User: Which surface does this nanobody cover on its target, a DUF6970 domain-containing protein from Bacteroidota?

Target: MKYILLMSAGLMIFAACNKSGKITGGSACIKGKVTDFRSGTEICSSGATVKQYTFQSQNVYVFDQGTCGADFARPVLHENCDTLGFLGGIAGNGAINGQHFYDNATYVSTIWSN

Starting nanobody: DVQLVESGGGLVNPGGSLRLSCAASGRFFEWKTVGWFRQAPGKEREFVVAIDPNGNTQDAVSLEGRFTISRDNAKNTVYLQINSLRPEDTAVYYCASSSISSPGLVPDPSSYDYWGQGTLVTVSS

Predicted complex (target, then binder):
Amino acid sequence: MKYILLMSAGLMIFAACNKSGKITGGSACIKGKVTDFRSGTEICSSGATVKQYTFQSQNVYVFDQGTCGADFARPVLHENCDTLGFLGGIAGNGAINGQHFYDNATYVSTIWSN
Amino acid sequence: DVQLVESGGGLVNPGGSLRLSCAASGRFFEWKTVGWFRQAPGKEREFVVAIDPNGNTQDAVSLEGRFTISRDNAKNTVYLQINSLRPEDTAVYYCASSSISSPGLVPDPSSYDYWGQGTLVTVSS
């Protein structure tokens, strides 16, 4: 008598959707912003992202419409959905709240991409 | 995704002032660069002034600072304050909005994706 390895794990195989296009983080209001962002006709067909960082001891979210154009403005939102500022734009801004963003932010995750 | 409606045009005397409004509908207006352009009869559309999401502005040097742009993101509205009006300021004034990215060439009308129908400003001569 011996073991039968029961492969009842069949339910885990394909229920695990890959999440290209799934929203995997953020507060409820951030998830709402991402939903509106990804449904817009203004983002690139691929390469658009929303990335979470820790910046100034807070969760912040950078919205990037992708690489199908030049000179992107990338909104940076606080967890409460306040807009903290924009990276890029007319002046080529790299600072948020008085500090250079990428020198002072720690990447956490990409919560959505296409 | 953005619709723009200008208002506030009309007949004014030389030396007067006028404030135009550009009301937007749609999502993410506060993330976009907005510009004002004008077109006098028989002339090409010309750049007046623009404002980015951070509040940085660029204006046409030939207008000598008489045109000031501001934005109120809570109302999804951009304003054009025109001071010291001259007869040569008579034109249809248009607001225009970029996509989420900044326009590559801020004064170039082809860098703007959305346009209002315009509002006429007439300065009596």

Reply: It covers a largely hydrophobic patch formed by the target's helical F37 and strand residues F63, P75, L77 and F86. Around this lie the acidic D36 and E42 and a loop carrying I90. The binder's CDR1 lies over the patch, CDR2 meets target F86 and I90, and CDR3 reaches target E42, Q65 and I90. Numbering is sequential along each chain, not by an antibody scheme.

Every structure and outcome here is a computed prediction, with no laboratory measurement behind it. Each variant is built on the baseline, the best design so far, and compared with it.

User: What does S101A in the binder's CDR3 do?

Reply: It is predicted to improve binding greatly. Serine only grazes the target, whereas alanine rests against target G89 and forms backbone hydrogen bonds with target D71 and I90. Removing the hydroxyl probably lets the loop settle close enough for the backbones to pair. Binder N56 and Q58 also gain contacts with target A91 and I90. This variant becomes the baseline.

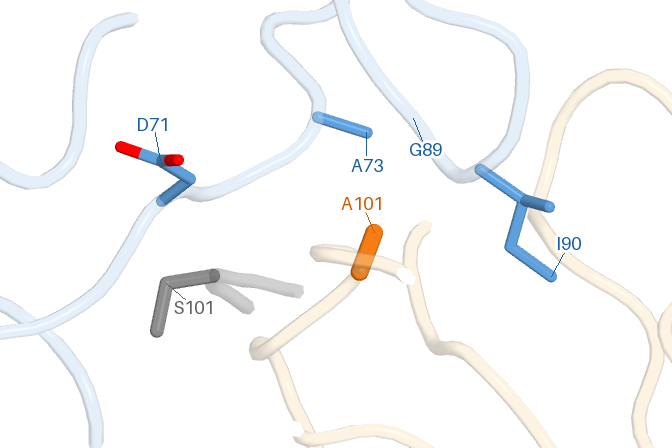
S101A near target D71, A73, G89 and I90, with the old binder overlaid on the new pose, the old side chain gray, the new one orange and target residues blue. Each close-up shows one of several predicted models, with close polar atoms joined by dashes; only those that persist from model to model count as bonds in the text.

User: What about F28E+N54Y, in CDR1 and CDR2?

Reply: Predicted affinity decreases sharply, and no reliable pose emerges. In the baseline, binder F28 lies against target D36 and F37, while binder N54 hydrogen-bonds to the backbone of target F86. Glutamate would put a negative charge beside an aspartate, and tyrosine may be too bulky. Either could be responsible.

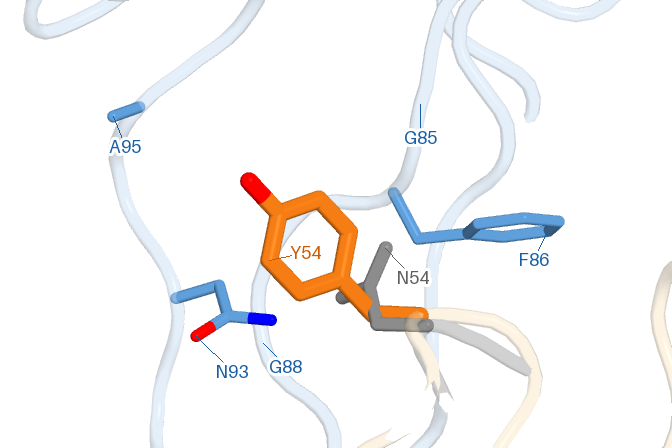
N54Y with target G85, F86, G88 and N93.

User: And P53A+I100K, in CDR2 and CDR3?

Reply: The pair is predicted to destabilize the complex substantially. Binder P53 touches target A73 and F86, but alanine reaches only F86. At binder position 100, isoleucine's contact with target A70 gives way to lysine's with G69. Lost hydrophobic packing or a more flexible CDR2 might explain the result.

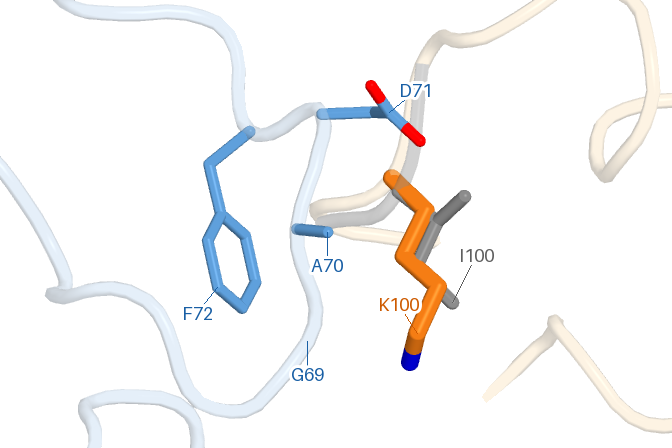
I100K with target G69, A70, D71 and F72.

User: How does R27K+S99W, in CDR1 and CDR3, fare?

Reply: Predicted affinity increases. Lysine keeps arginine's salt bridge to target D36. Tryptophan retains serine's contacts with target E42 and F72 and extends to F37, I43 and Q65, although binder W31 loses touch with F37. The large ring filling space that serine leaves empty is the likelier cause, but neither mutation is tested alone. Both join the baseline.

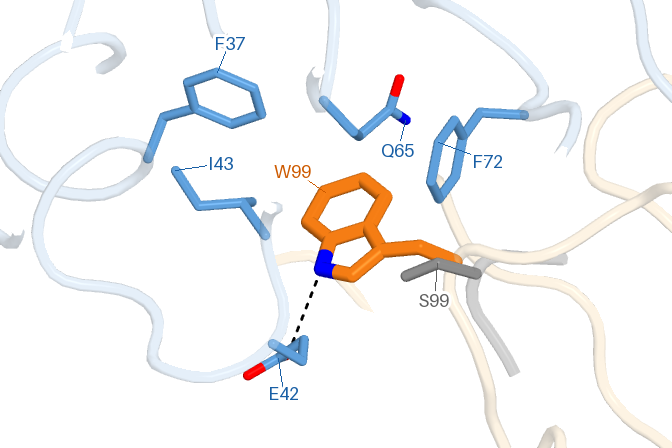
S99W with target F37, E42, I43, Q65 and F72.

User: What happens with N54R+T57Y, both in CDR2?

Reply: They are predicted to impair binding severely. Arginine gives up asparagine's hydrogen bond to the backbone of target F86 and makes one to target N93. Tyrosine, like threonine, only brushes target I90. CDR3 also loses contacts with target A70, D71 and F72, suggesting that a change in CDR2 can unsettle the neighboring loop.

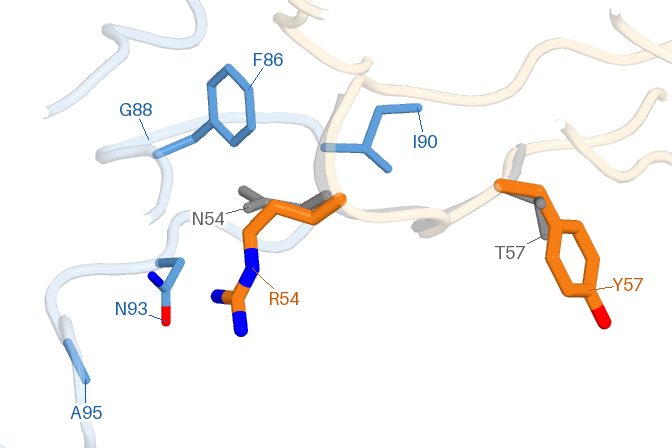
N54R+T57Y with target F86, G88, I90 and N93.

User: What does D52L+N56W do in the same loop?

Reply: Predicted affinity decreases steeply. Leucine still touches target I90, but its side chain cannot reproduce aspartate's hydrogen bond to that residue's backbone. Tryptophan meets I90, where asparagine met target A91, and binder N54 comes away from target F86. The small polar residues may hold CDR2 in place in a way that hydrophobic bulk cannot.

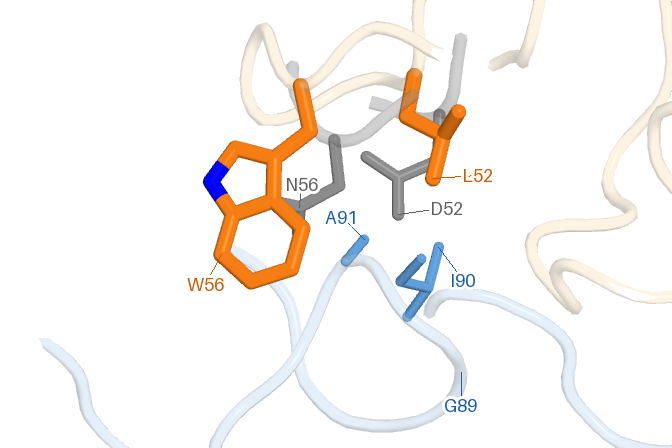
D52L+N56W with target G89, I90 and A91.

User: And L105M+V106N, in CDR3?

Reply: This variant is predicted to destabilize the complex markedly. Binder L105 rests on target A70 and V106 skims target I90, but neither replacement keeps a stable contact. Binder A101 and S102 also lose hydrogen bonds to the backbone of target I90 and D71, respectively. The original branched side chains may support the loop's shape.

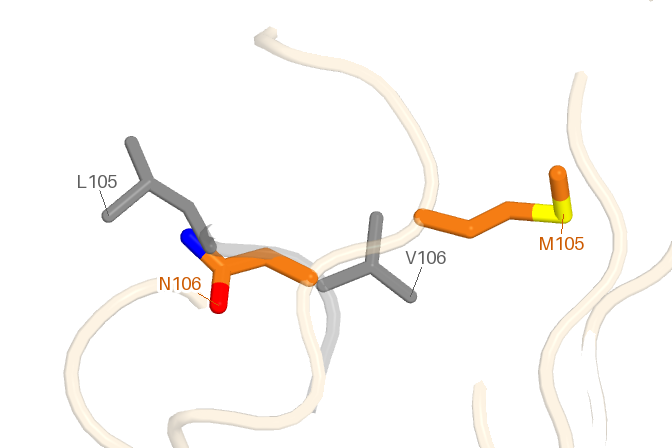
L105M+V106N with the old binder overlaid on the new pose and no target residue near enough to draw.

User: What about W31F+I100Y, in CDR1 and CDR3?

Reply: Predicted affinity decreases greatly, with no dependable placement of the binder. In the baseline, binder W31 spans target F63, P75, L77 and F86, and I100 touches target A70. Phenylalanine may be too small to cover that patch, or tyrosine may crowd CDR3. The pair cannot distinguish these explanations.

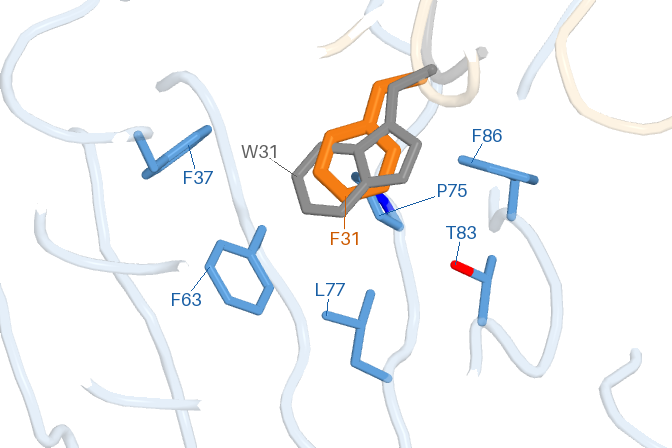
W31F with target F37, F63, P75, L77 and F86.

User: How about P53L+Y114P, in CDR2 and CDR3?

Reply: Together they are predicted to impair binding heavily. Leucine keeps target F86 but trades A73 for T83, and binder W31 loses its contact with F86. Proline at binder position 114 gives up tyrosine's packing and hydrogen bond with target E42. A new salt bridge between binder E30 and target K33 apparently cannot compensate.

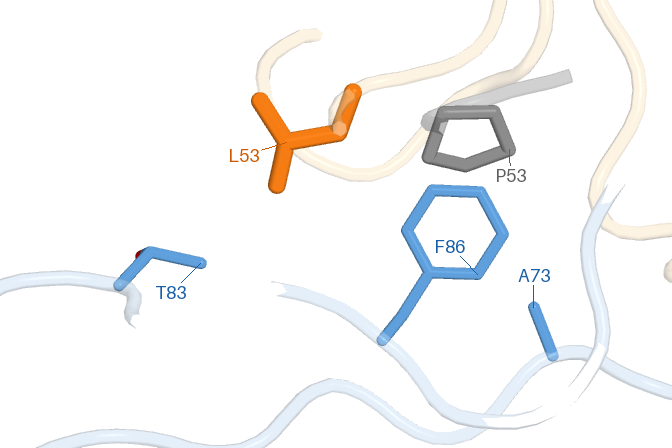
P53L with target A73, T83 and F86.

User: What comes of S102I+V106I, in CDR3?

Reply: A large decrease in predicted affinity. The isoleucines add packing, 102 against target A70 and D71 and 106 against target I90. However, serine's hydrogen bond to the D71 backbone disappears, as do contacts made by binder N56, A101 and L105. A precise polar fit may matter more here than extra hydrophobic surface.

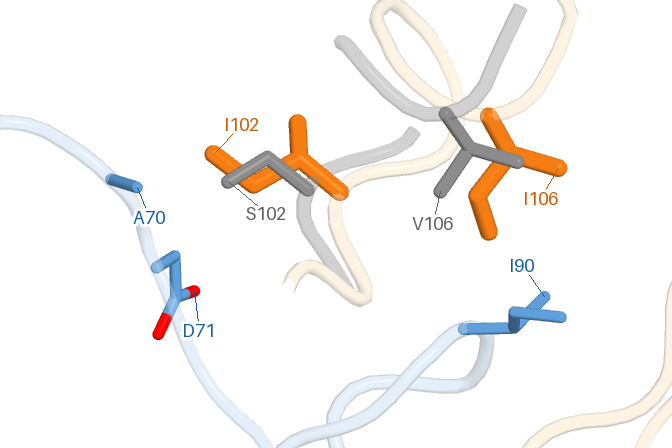
S102I+V106I with target A70, D71 and I90.

User: And W31K+V106Y, in CDR1 and CDR3?

Reply: The combination is predicted to destabilize the complex severely, leaving its arrangement uncertain. Lysine would bring a charge into the hydrophobic patch that binder W31 covers, a plausibly costly exchange. Tyrosine is also much larger than the valine at the edge of target I90, so it may contribute.

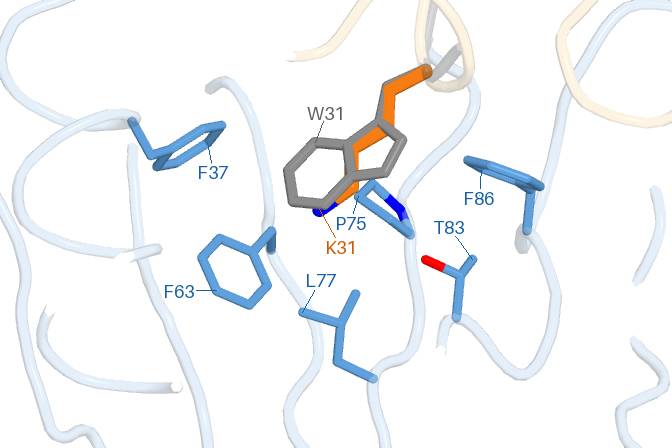
W31K with target F37, F63, P75, L77 and F86, the variant overlaid on the earlier design's pose.

User: What does N56K+Q58K do in CDR2?

Reply: Predicted affinity is essentially unchanged. Binder K56 touches target A91 as asparagine does, while K58 has a lighter contact with target I90 than glutamine. Neither forms a salt bridge, and these positions probably leave the charges exposed to water. The baseline stays as it is.

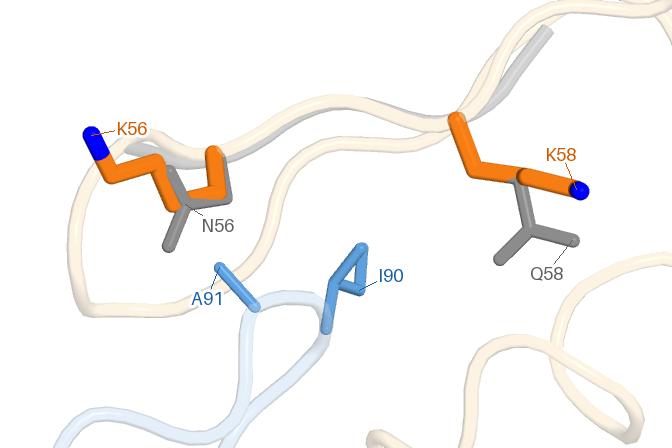
N56K+Q58K with target I90 and A91.

User: What about W31N+A101S, in CDR1 and CDR3?

Reply: It is predicted to impair binding drastically, and no trustworthy pose remains. Asparagine is small and polar, a poor match for the patch beneath binder W31. Serine reverses the earlier mutation that brought backbone pairing with target D71 and I90. Both probably hurt, though the starting design does dock with serine, which points to tryptophan's removal for the lost pose.

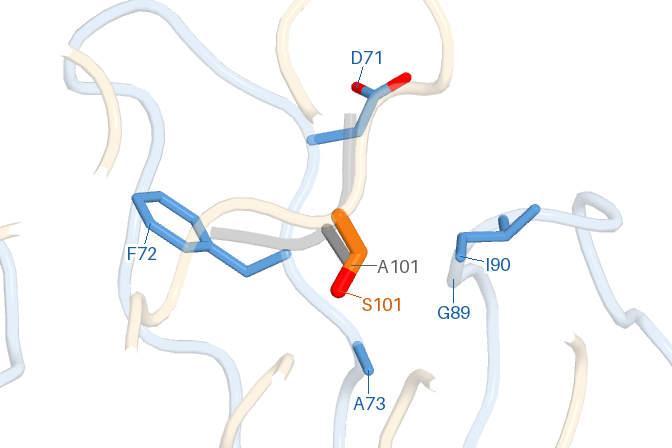
A101S with target D71, F72, A73, G89 and I90.

User: How does P53V+S102E, in CDR2 and CDR3, compare?

Reply: Predicted affinity decreases considerably. Valine keeps proline's contact with target F86 but not A73, and binder N54 loses its hydrogen bond to F86. Glutamate preserves serine's bond to the backbone of target D71, yet places a negative charge near that aspartate. Both repulsion and a displaced CDR2 are plausible causes.

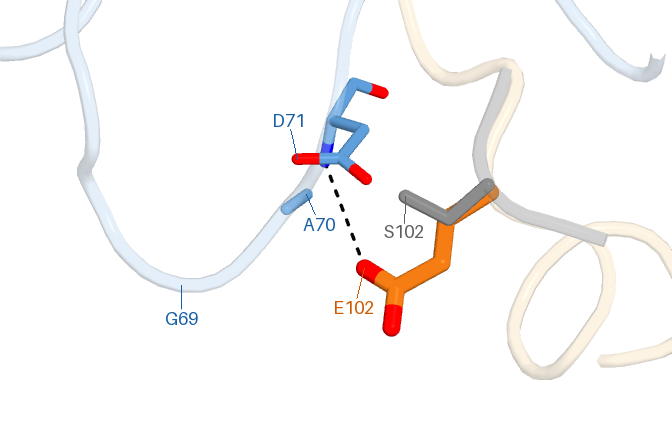
S102E with target G69, A70 and D71.

User: And N54E alone, in CDR2?

Reply: This single mutation is predicted to destabilize the complex greatly. Like asparagine, glutamate touches target F86 and hydrogen-bonds to its backbone. Only the contact between binder A101 and target F72 disappears, so the contacts explain little. Together with the tyrosine and arginine variants, this suggests that the position suits a compact, neutral side chain.

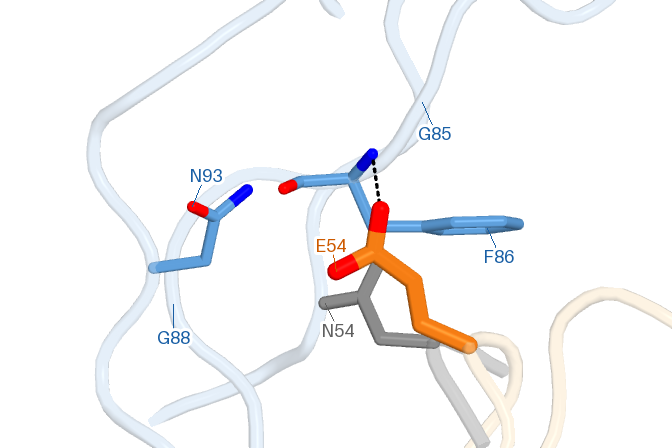
N54E with target G85, F86, G88 and N93.

User: What happens with A101I+P103E, in CDR3?

Reply: They are predicted to impair binding strongly. Isoleucine only grazes the target, losing alanine's backbone bonds with target D71 and I90. Glutamate loosens proline's contact with I90, and binder S102 loses its bond to D71. As with serine, a side chain larger than alanine at 101 may hold the backbones apart, though removing proline could also deform the loop.

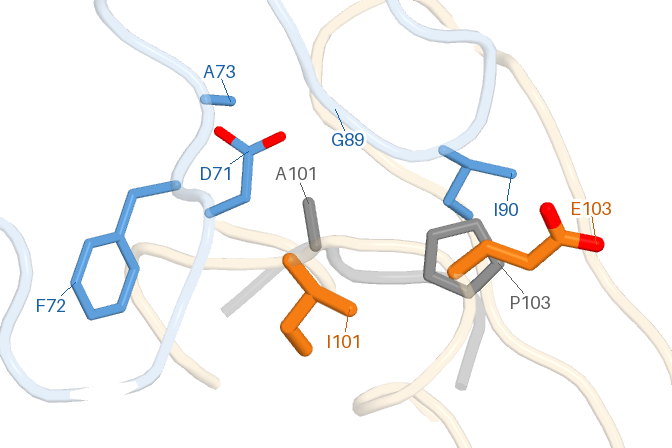
A101I+P103E with target D71, F72, A73, G89 and I90.

User: What about K32M+D113A, in CDR1 and CDR3?

Reply: The pair is predicted to stabilize the complex. Methionine gives up lysine's salt bridge to target E42, while alanine touches E42 without aspartate's negative charge. Binder S98 and the W99 backbone now hydrogen-bond to E42, and binder Y114 to target T41, although A101 loses its bond to target I90. Neutral surroundings may seat E42 better, but neither mutation can be credited alone. Both enter the baseline.

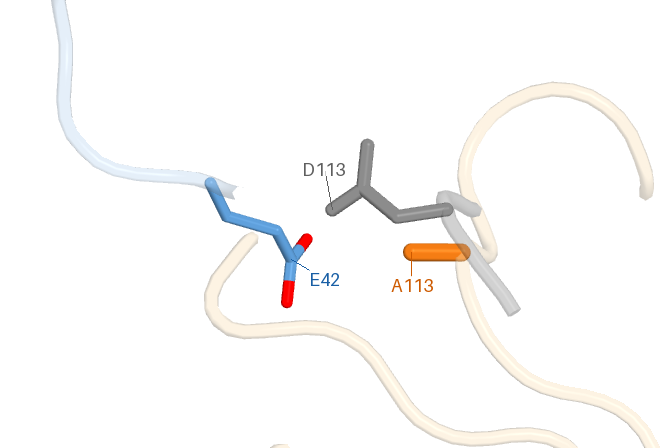
D113A with target E42.

User: And P53Q+A113F, in CDR2 and CDR3?

Reply: Predicted affinity decreases sharply. Glutamine keeps proline's contacts with target A73 and F86, and phenylalanine adds target T41 to alanine's contact with E42. Binder S98 loses its bond to E42, while other contacts come and go without clearly explaining the decline. The ring may crowd E42, or CDR2 may need proline's rigidity.

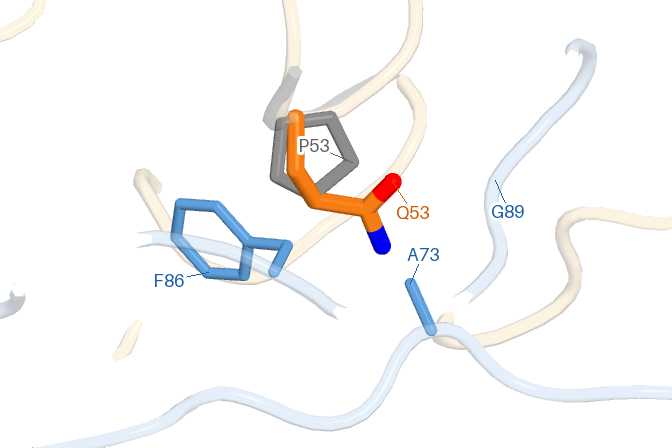
P53Q with target A73, F86 and G89.

User: Which design comes out best, and what does this target want from a binder?

Reply: The best carries S101A+R27K+S99W+K32M+D113A. Its predicted affinity is far higher than the starting design's, and its interface is modelled with confidence.

Final nanobody: DVQLVESGGGLVNPGGSLRLSCAASGKFFEWMTVGWFRQAPGKEREFVVAIDPNGNTQDAVSLEGRFTISRDNAKNTVYLQINSLRPEDTAVYYCASSWIASPGLVPDPSSYAYWGQGTLVTVSS

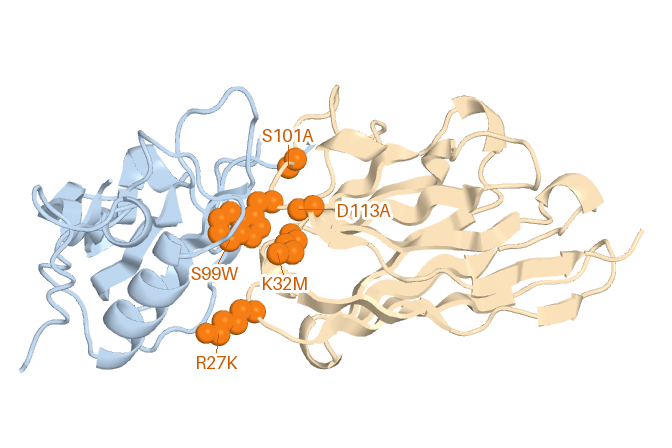
The whole final complex, with the target pale blue, the binder pale orange and side chains that differ from the start shown as orange spheres.

The predictions favor large aromatic side chains on the target's hydrophobic surface: binder W31 over F63, P75, L77 and F86, binder W99 between F37, I43 and F72, and binder F28 against F37. Nearby, a positive residue at binder position 27 pairs with target D36.

Along the target's loops, they favor a close backbone fit. Binder position 101 does best with alanine, while the compact polar D52, N54 and S102 bond to the backbones of target I90, F86 and D71, respectively. Binder P53, I100, P103, L105 and V106 supply the surrounding packing. Near target E42, neutral residues at binder positions 32 and 113 are favored together, and lysines at 56 and 58 are tolerated.

The predictions argue against replacing binder W31 or P53, enlarging or charging N54, adding bulk at 101, and placing acidic side chains beside target D36 or D71. Most of these warnings rest on paired mutations, so the firmest lessons are the isolated ones: alanine over serine at 101, and asparagine over glutamate at 54.